# A minibinder against a cadherin domain of Cadherin-10

The target is a cadherin domain of human Cadherin-10, and the starting design is a 94-residue minibinder. Every structure and binding effect described here is a computer prediction, not a measurement.

Target sequence: PQNTIHLRVLESSPVGTAIGSVKATDADTGKNAEVEYRIIDGDGTDMFDIVTEKDTQEGIITVKKPLDYESRRLYTLKVEAENTHVDPRFYYLGPFKDTTIVKISIEDVDEPPVF

Starting design: QRRRARGRRMLTLEFFDDEGRSVGVEEPVPADATEAEKEAVARRGYRRYAAERGANYPVETVELIPVDGDPPDRYFVELYDANGNNLMDAILNN

The two are predicted to dock like this:
Amino acid sequence: PQNTIHLRVLESSPVGTAIGSVKATDADTGKNAEVEYRIIDGDGTDMFDIVTEKDTQEGIITVKKPLDYESRRLYTLKVEAENTHVDPRFYYLGPFKDTTIVKISIEDVDEPPVF
Amino acid sequence: QRRRARGRRMLTLEFFDDEGRSVGVEEPVPADATEAEKEAVARRGYRRYAAERGANYPVETVELIPVDGDPPDRYFVELYDANGNNLMDAILNN
Repeated sequence: PQNTIHLRVLESSPVGTAIGSVKATDADTGKNAEVEYRIIDGDGTDMFDIVTEKDTQEGIITVKKPLDYESRRLYTLKVEAENTHVDPRFYYLGPFKDTTIVKISIEDVDEPPVF
Repeated sequence: QRRRARGRRMLTLEFFDDEGRSVGVEEPVPADATEAEKEAVARRGYRRYAAERGANYPVETVELIPVDGDPPDRYFVELYDANGNNLMDAILNN
């Protein structure tokens, strides 16, 4: 099993709702390199966006279009993170890219979790 | 909203195709069933769907990833072969 991020979202969530985040990189680098996030593949590319949060260097996943539990209940996204400004002393290592899988389950109803 | 009787919470397993659409539901399993029991249900459901599609890819690993709740009432269920390839996804939920 690879590193996969699992998120859930209510079908009633408005467009723009942040449903979770990804953070690329080894936590041990400590570098201030700028990271950009993109959704590069998956069956949810029309339904979700990702926005880079500068303060945390996280990719925040948001709802792009209204969700419908009866239509689709699971989406898979491939998210790419790229370090776009690396300390010049390390440019010779090339652009730094990594990918992760995000799986998003759509939940029915807005009732308490005891069904 | 319907009220549930006091007692065991029941979950059902729902499998999804590569486009995220439901292709089947298994029989209910108690929410407090052991991980091994939940895994067995997932393996059984997968074998049925694989047979129906004329495939027989062995499942090496079943991962149950709990979603919020105490005890959890929803799990991502992921089935993998020996090489780590994702064979199929399911959701175990109420």

The binder lays its strands against target strands bearing His6, Arg8, Leu74, Lys103, Ser105 and Glu107. Binder Phe76 sits in the middle, while binder Glu14, Phe16 and Glu19 meet the target loop containing Arg72 and Arg73. Each candidate is made from the best design so far and compared with it. All mutations are in the binder.

## Arg4Trp/Ile65Leu

Arg4, in a loop, has no steady hold on the target, while Ile65, on strand 3, rests against target His6. The pair is predicted to strongly disfavor binding. No reliable pose emerges, so neither the bulky indole nor the shifted branch of leucine can be singled out.

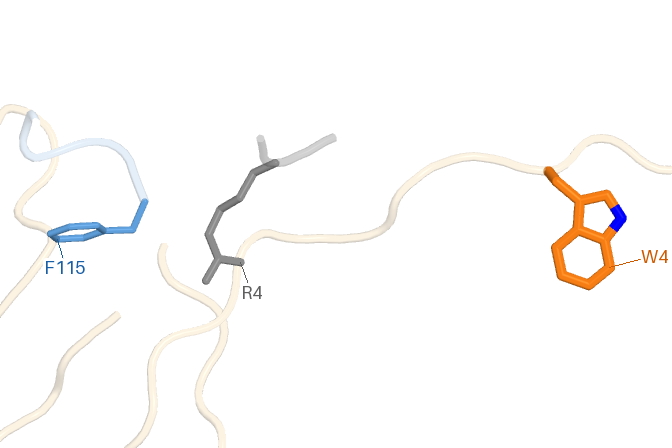
Arg4Trp overlaid on the earlier pose near target Phe115, with the old side chain gray, the new one orange and the target blue. These views use one predicted model apiece and draw its polar contacts as dashes; some don't hold up in repeat predictions, and the text doesn't count them.

## Gln1His/Arg4Phe

Gln1 grazes target Val114, and Arg4 has no regular partner. These mutations push predicted binding downward. The placement of the binder becomes uncertain, which the sparse original contacts do not explain.

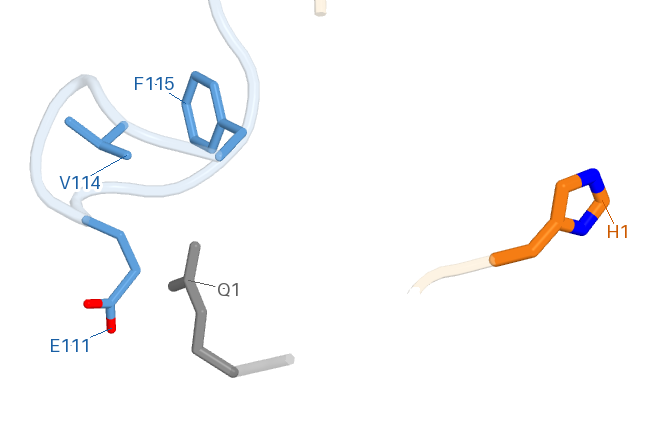
Gln1His overlaid on the earlier pose, with target Glu111, Val114 and Phe115.

## Tyr80Leu

Tyr80, on strand 4, lies against target Pro1. The leucine variant is predicted to be a worse binder than the best design so far. It has no dependable pose. Aromatic faces stack well on proline rings, and leucine probably cannot supply that flat surface.

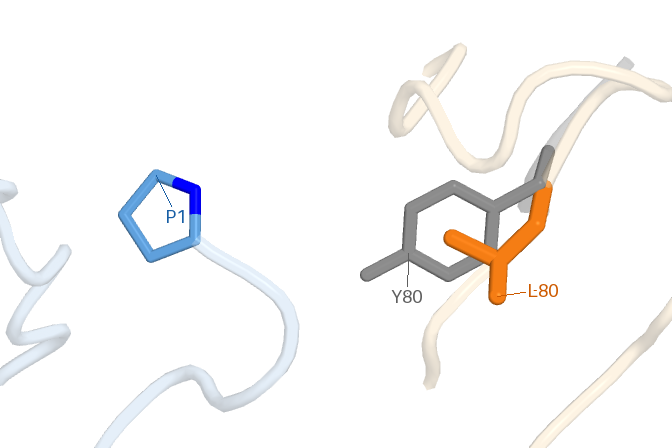
Tyr80Leu beside target Pro1.

## Phe16Tyr/Glu19Tyr

Phe16, on strand 1, packs against target Arg73 and Leu74, and Glu19 forms a backbone hydrogen bond with target Arg72. In the model, this form performs on a par with the best design so far and is not kept. Both sets of contacts persist, plausibly because position 16 retains its ring and a backbone bond asks little of the side chain.

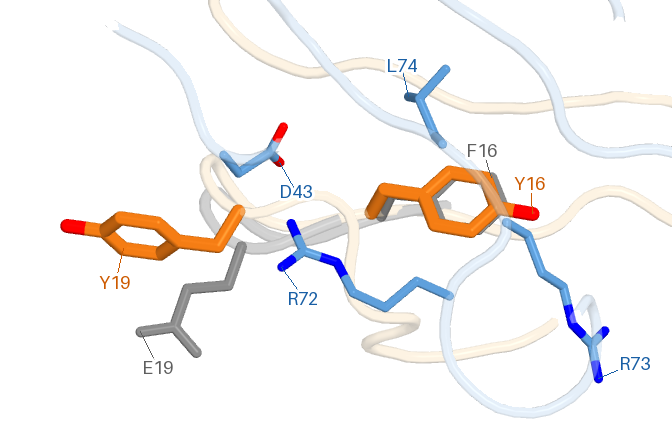
Phe16Tyr/Glu19Tyr with target Asp43, Arg72, Arg73 and Leu74.

## Arg9Gln/Glu63Asp

Arg9 makes no lasting target contact, and Glu63, on strand 3, leans on target Pro1. Predicted binding remains comparable, and the starting design stays. Gln9 also lacks a partner, and the shorter Asp63 only brushes Pro1, suggesting that this contact contributes little.

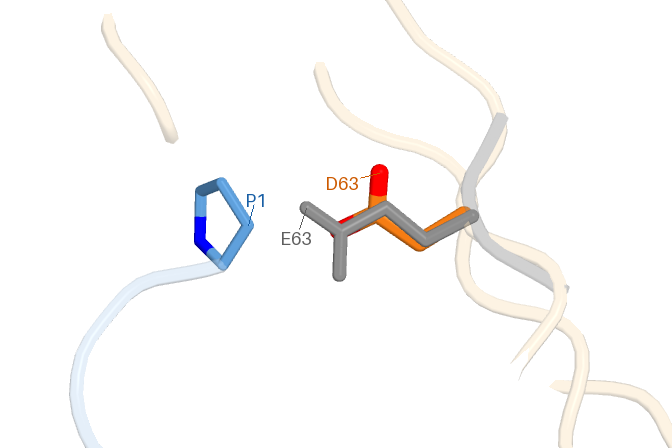
Glu63Asp beside target Pro1.

## Ile91His

Ile91, on strand 5, just reaches target Ser105. Histidine here is predicted to disfavor binding. The complex cannot be placed with confidence; a rigid, polar ring may fit this edge less well than an aliphatic group.

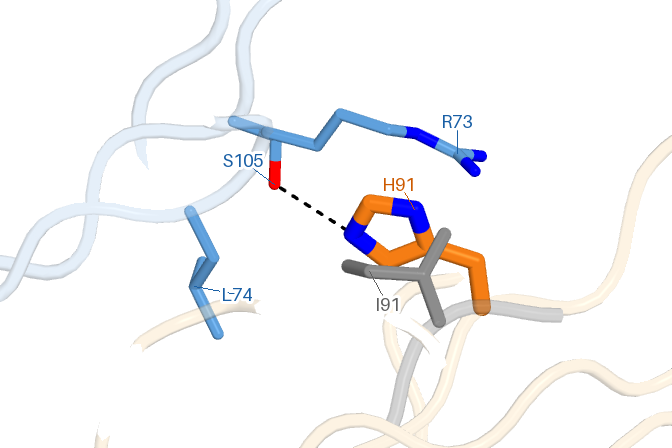
Ile91His with target Arg73, Leu74 and Ser105.

## Arg4Gln/Phe76Gln

Arg4 has no stable contact, whereas Phe76, on strand 4, nestles among target His6, Leu74, Lys103, Ile104 and Ser105. The pair drives computed binding sharply downward. No clear pose remains. Losing the central aromatic ring is the natural suspect, although the two mutations are not separated.

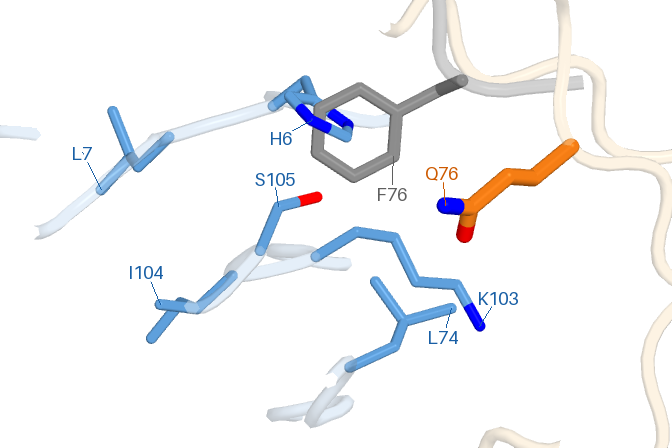
Phe76Gln among target His6, Leu7, Leu74, Lys103, Ile104 and Ser105.

## Arg4Ser/Asp18His

Arg4 again starts without a steady partner, and Asp18, in a loop, skims target Asp43. This variant is expected to be a poorer binder than the best design so far. Its pose is unresolved, and the contacts offer no explanation. Every candidate that replaces Arg4 has fared worse, but always with a second mutation.

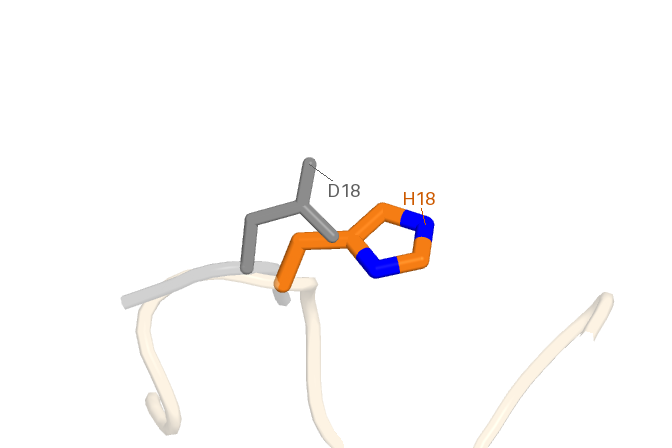
Asp18His, with no target residue close enough to be drawn.

## Ile65Asn

Ile65 presents a branched hydrocarbon to target His6. The asparagine form is predicted to perform better and becomes the best design so far. Asn65 still packs against His6, and binder Gly20 gains a backbone-to-backbone hydrogen bond with target Arg73. A compact amide may suit the polar imidazole and let the binder settle differently.

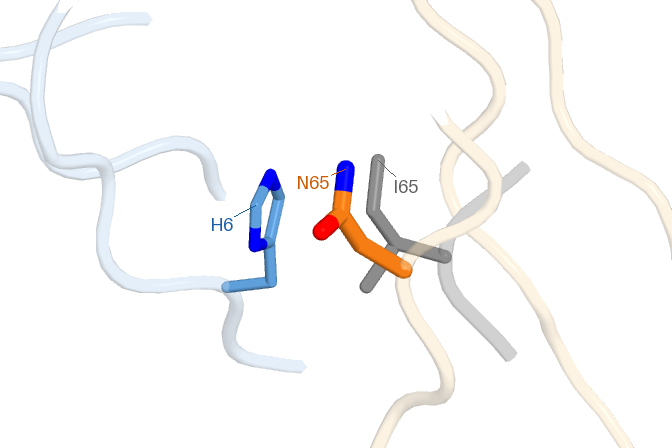
Ile65Asn beside target His6.

## Asn65Met

Asn65 sits against target His6. With methionine in its place, predicted binding deteriorates greatly, so asparagine stays. Met65 also touches His6, but binder Glu78 loses its packing on that residue. The long, nonpolar chain probably disturbs the arrangement around the histidine.

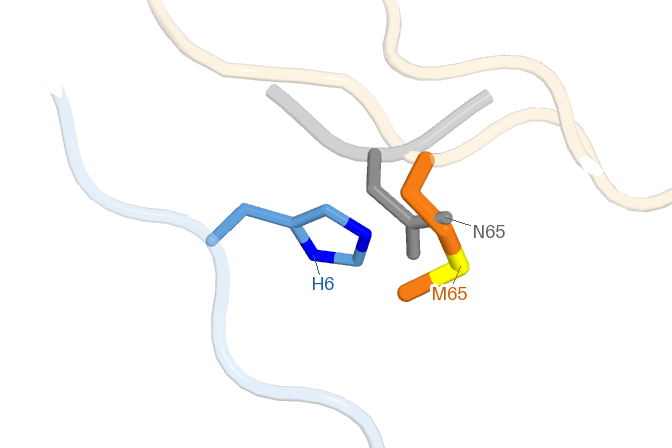
Asn65Met beside target His6.

## Glu19Asp/Arg74Tyr

Glu19 has its backbone bond with target Arg72. Binder Arg74, in a loop, hydrogen-bonds to target Ser105 and forms a salt bridge with target Glu107, but lies near the like charge of target Arg8. The pair is predicted to favor binding, and both mutations are carried forward.

Asp19 preserves the backbone bond. Tyr74 gives up the salt bridge, keeps the bond to Ser105 and packs against Arg8. Replacing repulsion with aromatic packing could explain the gain, though Asp19 may share in it.

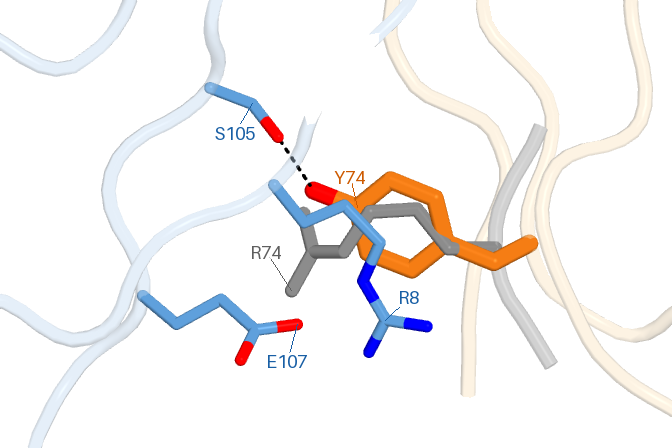
Arg74Tyr with target Arg8, Ser105 and Glu107.

## Val62Ile/Asn65Ile

Val62, on strand 3, has no consistent target contact, and Asn65 adjoins target His6. These mutations move modelled binding downward and are dropped. Ile65 still meets His6, but binder Asp18 loses a backbone bond with target Arg72, and binder Phe76 loses contact with target Ile104. This agrees with the earlier preference for asparagine, although Ile62 may contribute.

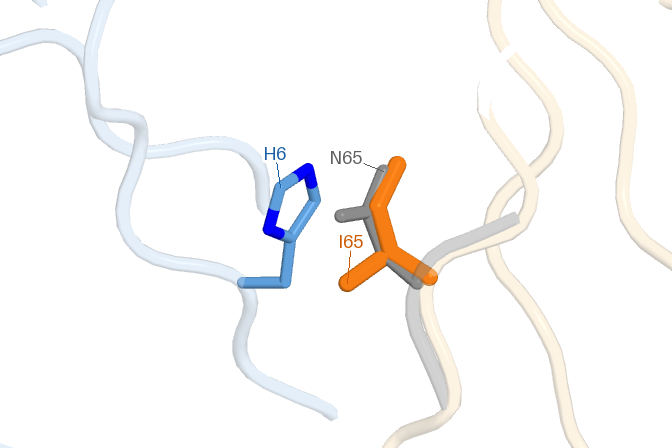
Asn65Ile beside target His6.

## Glu14Leu/Asp89Glu

Glu14, on strand 1, forms a salt bridge with target Arg73, and Asp89, on strand 5, forms one with target Lys103. The variant is predicted to be a far worse binder than the best design so far. No trustworthy pose is found. Leucine removes one charge and glutamate extends the other, so either bridge could be affected.

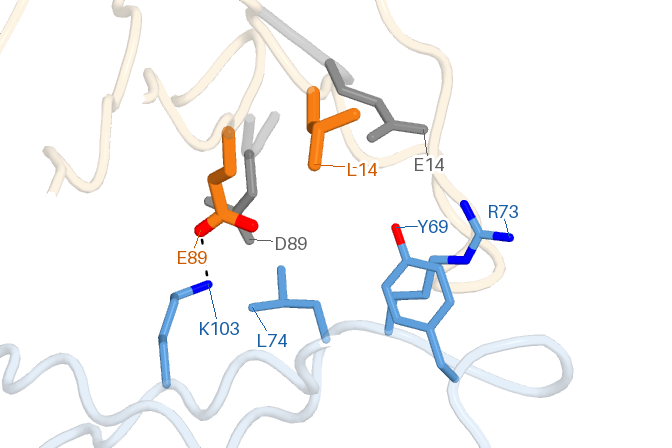
Glu14Leu/Asp89Glu with target Tyr69, Arg73, Leu74 and Lys103.

## Glu63Asp/Glu78Asp

Glu63 contacts target Pro1. Glu78, on strand 4, hydrogen-bonds to target His6 and packs against both His6 and target Lys103. This form is computed to perform far below the best design so far.

Asp63 hardly reaches Pro1. Asp78 keeps the hydrogen bond and makes a salt bridge with Lys103, but loses the packing. Since Glu63Asp was tolerated in an earlier pair, the shortening at position 78 is the likelier cause.

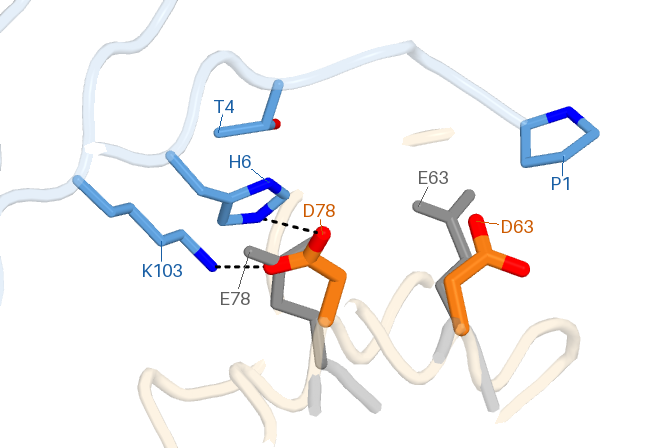
Glu63Asp/Glu78Asp with target Pro1, Thr4, His6 and Lys103.

## Asp89His

Asp89 pairs with the positive charge of target Lys103. After this mutation, predicted binding deteriorates severely. The pose becomes uncertain. Histidine is bulkier and mostly neutral, so the result suggests a need for a compact carboxylate beside the lysine.

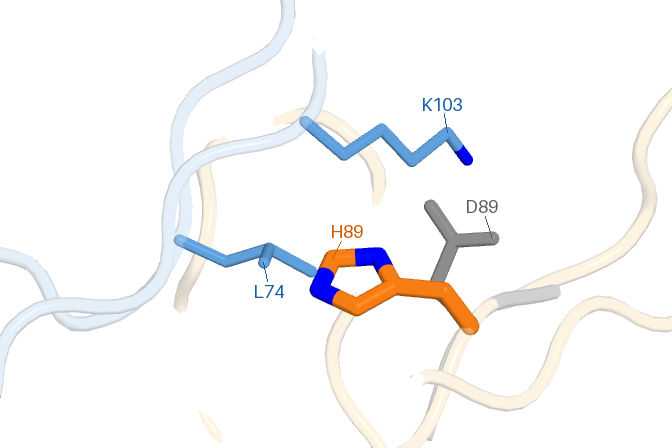
Asp89His overlaid on the earlier pose, with target Leu74 and Lys103.

## Val67Leu/Ile91Leu

Val67, in a loop, packs against target Arg8, while Ile91 makes only glancing contact with target Ser105. Together the mutations are predicted to favor binding, and the candidate becomes the best design so far. Leu67 reaches target His6 as well as Arg8, and Leu91 packs against Ser105. Leucine branches farther from the backbone and may fill both gaps better, though the separate contributions are unknown.

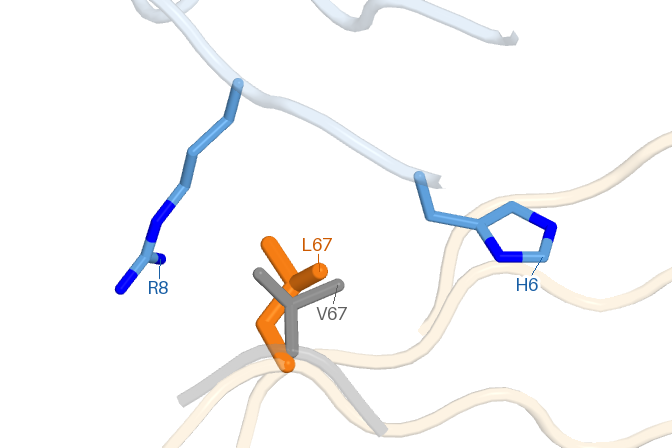
Val67Leu with target His6 and Arg8.

## Phe16Met/Glu78Leu

Phe16 covers target Arg73 and Leu74, and Glu78 spans target His6 and Lys103. The pair pushes predicted binding steeply downward and is discarded. The model gives no convincing pose. An aromatic face and a hydrogen-bonding carboxylate disappear together, and either loss might matter.

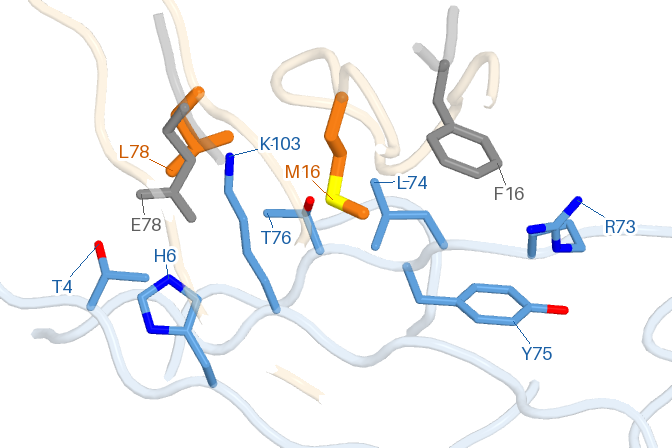
Phe16Met/Glu78Leu overlaid on the earlier pose, with target Thr4, His6, Arg73, Leu74, Tyr75, Thr76 and Lys103.

## Phe76Trp/Glu78Gln

Phe76 now touches target Leu7 alongside its original partners, and Glu78 bonds to target His6 and packs against it and target Lys103. This variant is expected to bind much more poorly than the best design so far and is not kept.

Trp76 loses Leu7, and Gln78 keeps its hydrogen bond but no longer packs on His6. Binder Asp68 gains a salt bridge with target Arg8, and binder Tyr74 a hydrogen bond to target Glu107. However, binder Asp89 and Leu91 lose their packing on target Leu74 and Ser105, respectively. The larger ring may shift the interface, or the missing charge may weaken attraction to Lys103.

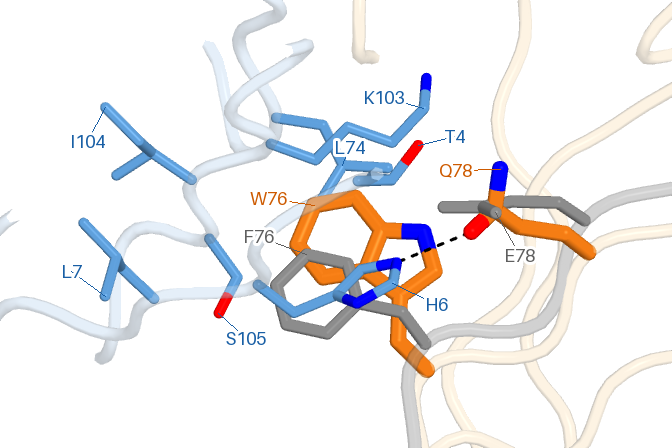
Phe76Trp/Glu78Gln with target Thr4, His6, Leu7, Leu74, Lys103, Ile104 and Ser105.

## The final design

The best design overall carries Glu19Asp/Ile65Asn/Val67Leu/Arg74Tyr/Ile91Leu. It is predicted to bind far better than the starting design, with a confidently modelled interface.

Final sequence: QRRRARGRRMLTLEFFDDDGRSVGVEEPVPADATEAEKEAVARRGYRRYAAERGANYPVETVELNPLDGDPPDYYFVELYDANGNNLMDALLNN

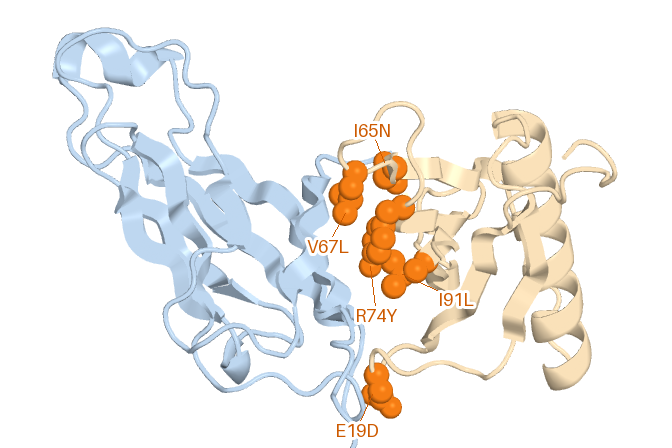
The final complex, with the target pale blue, the binder pale orange and side chains that differ from the start as orange spheres.

## What this target wants from a binder

The predictions favor a central phenylalanine at binder position 76, with Glu78 spanning target His6 and Lys103 and Asp89 paired with that lysine. Around this core, they favor compact, polar Asn65 against target His6, Leu67 and Tyr74 against target Arg8, and Leu91 against target Ser105. The evidence for these last three comes from paired mutations.

At the edges, the favored design keeps aromatic Tyr80 on target Pro1, acidic Glu14 by target Arg73, and an aromatic ring at position 16 over target Arg73 and Leu74. The binder's loop at positions 19 to 21 hydrogen-bonds with target residues 71 to 74, largely through backbone atoms.

The predictions argue against hydrophobic residues at binder position 65, leucine at 80, histidine at 89 or 91 and, more tentatively, a positive charge beside target Arg8. Every candidate that alters Phe76 or Glu78 fares far worse, though always with two mutations, so both residues are best preserved.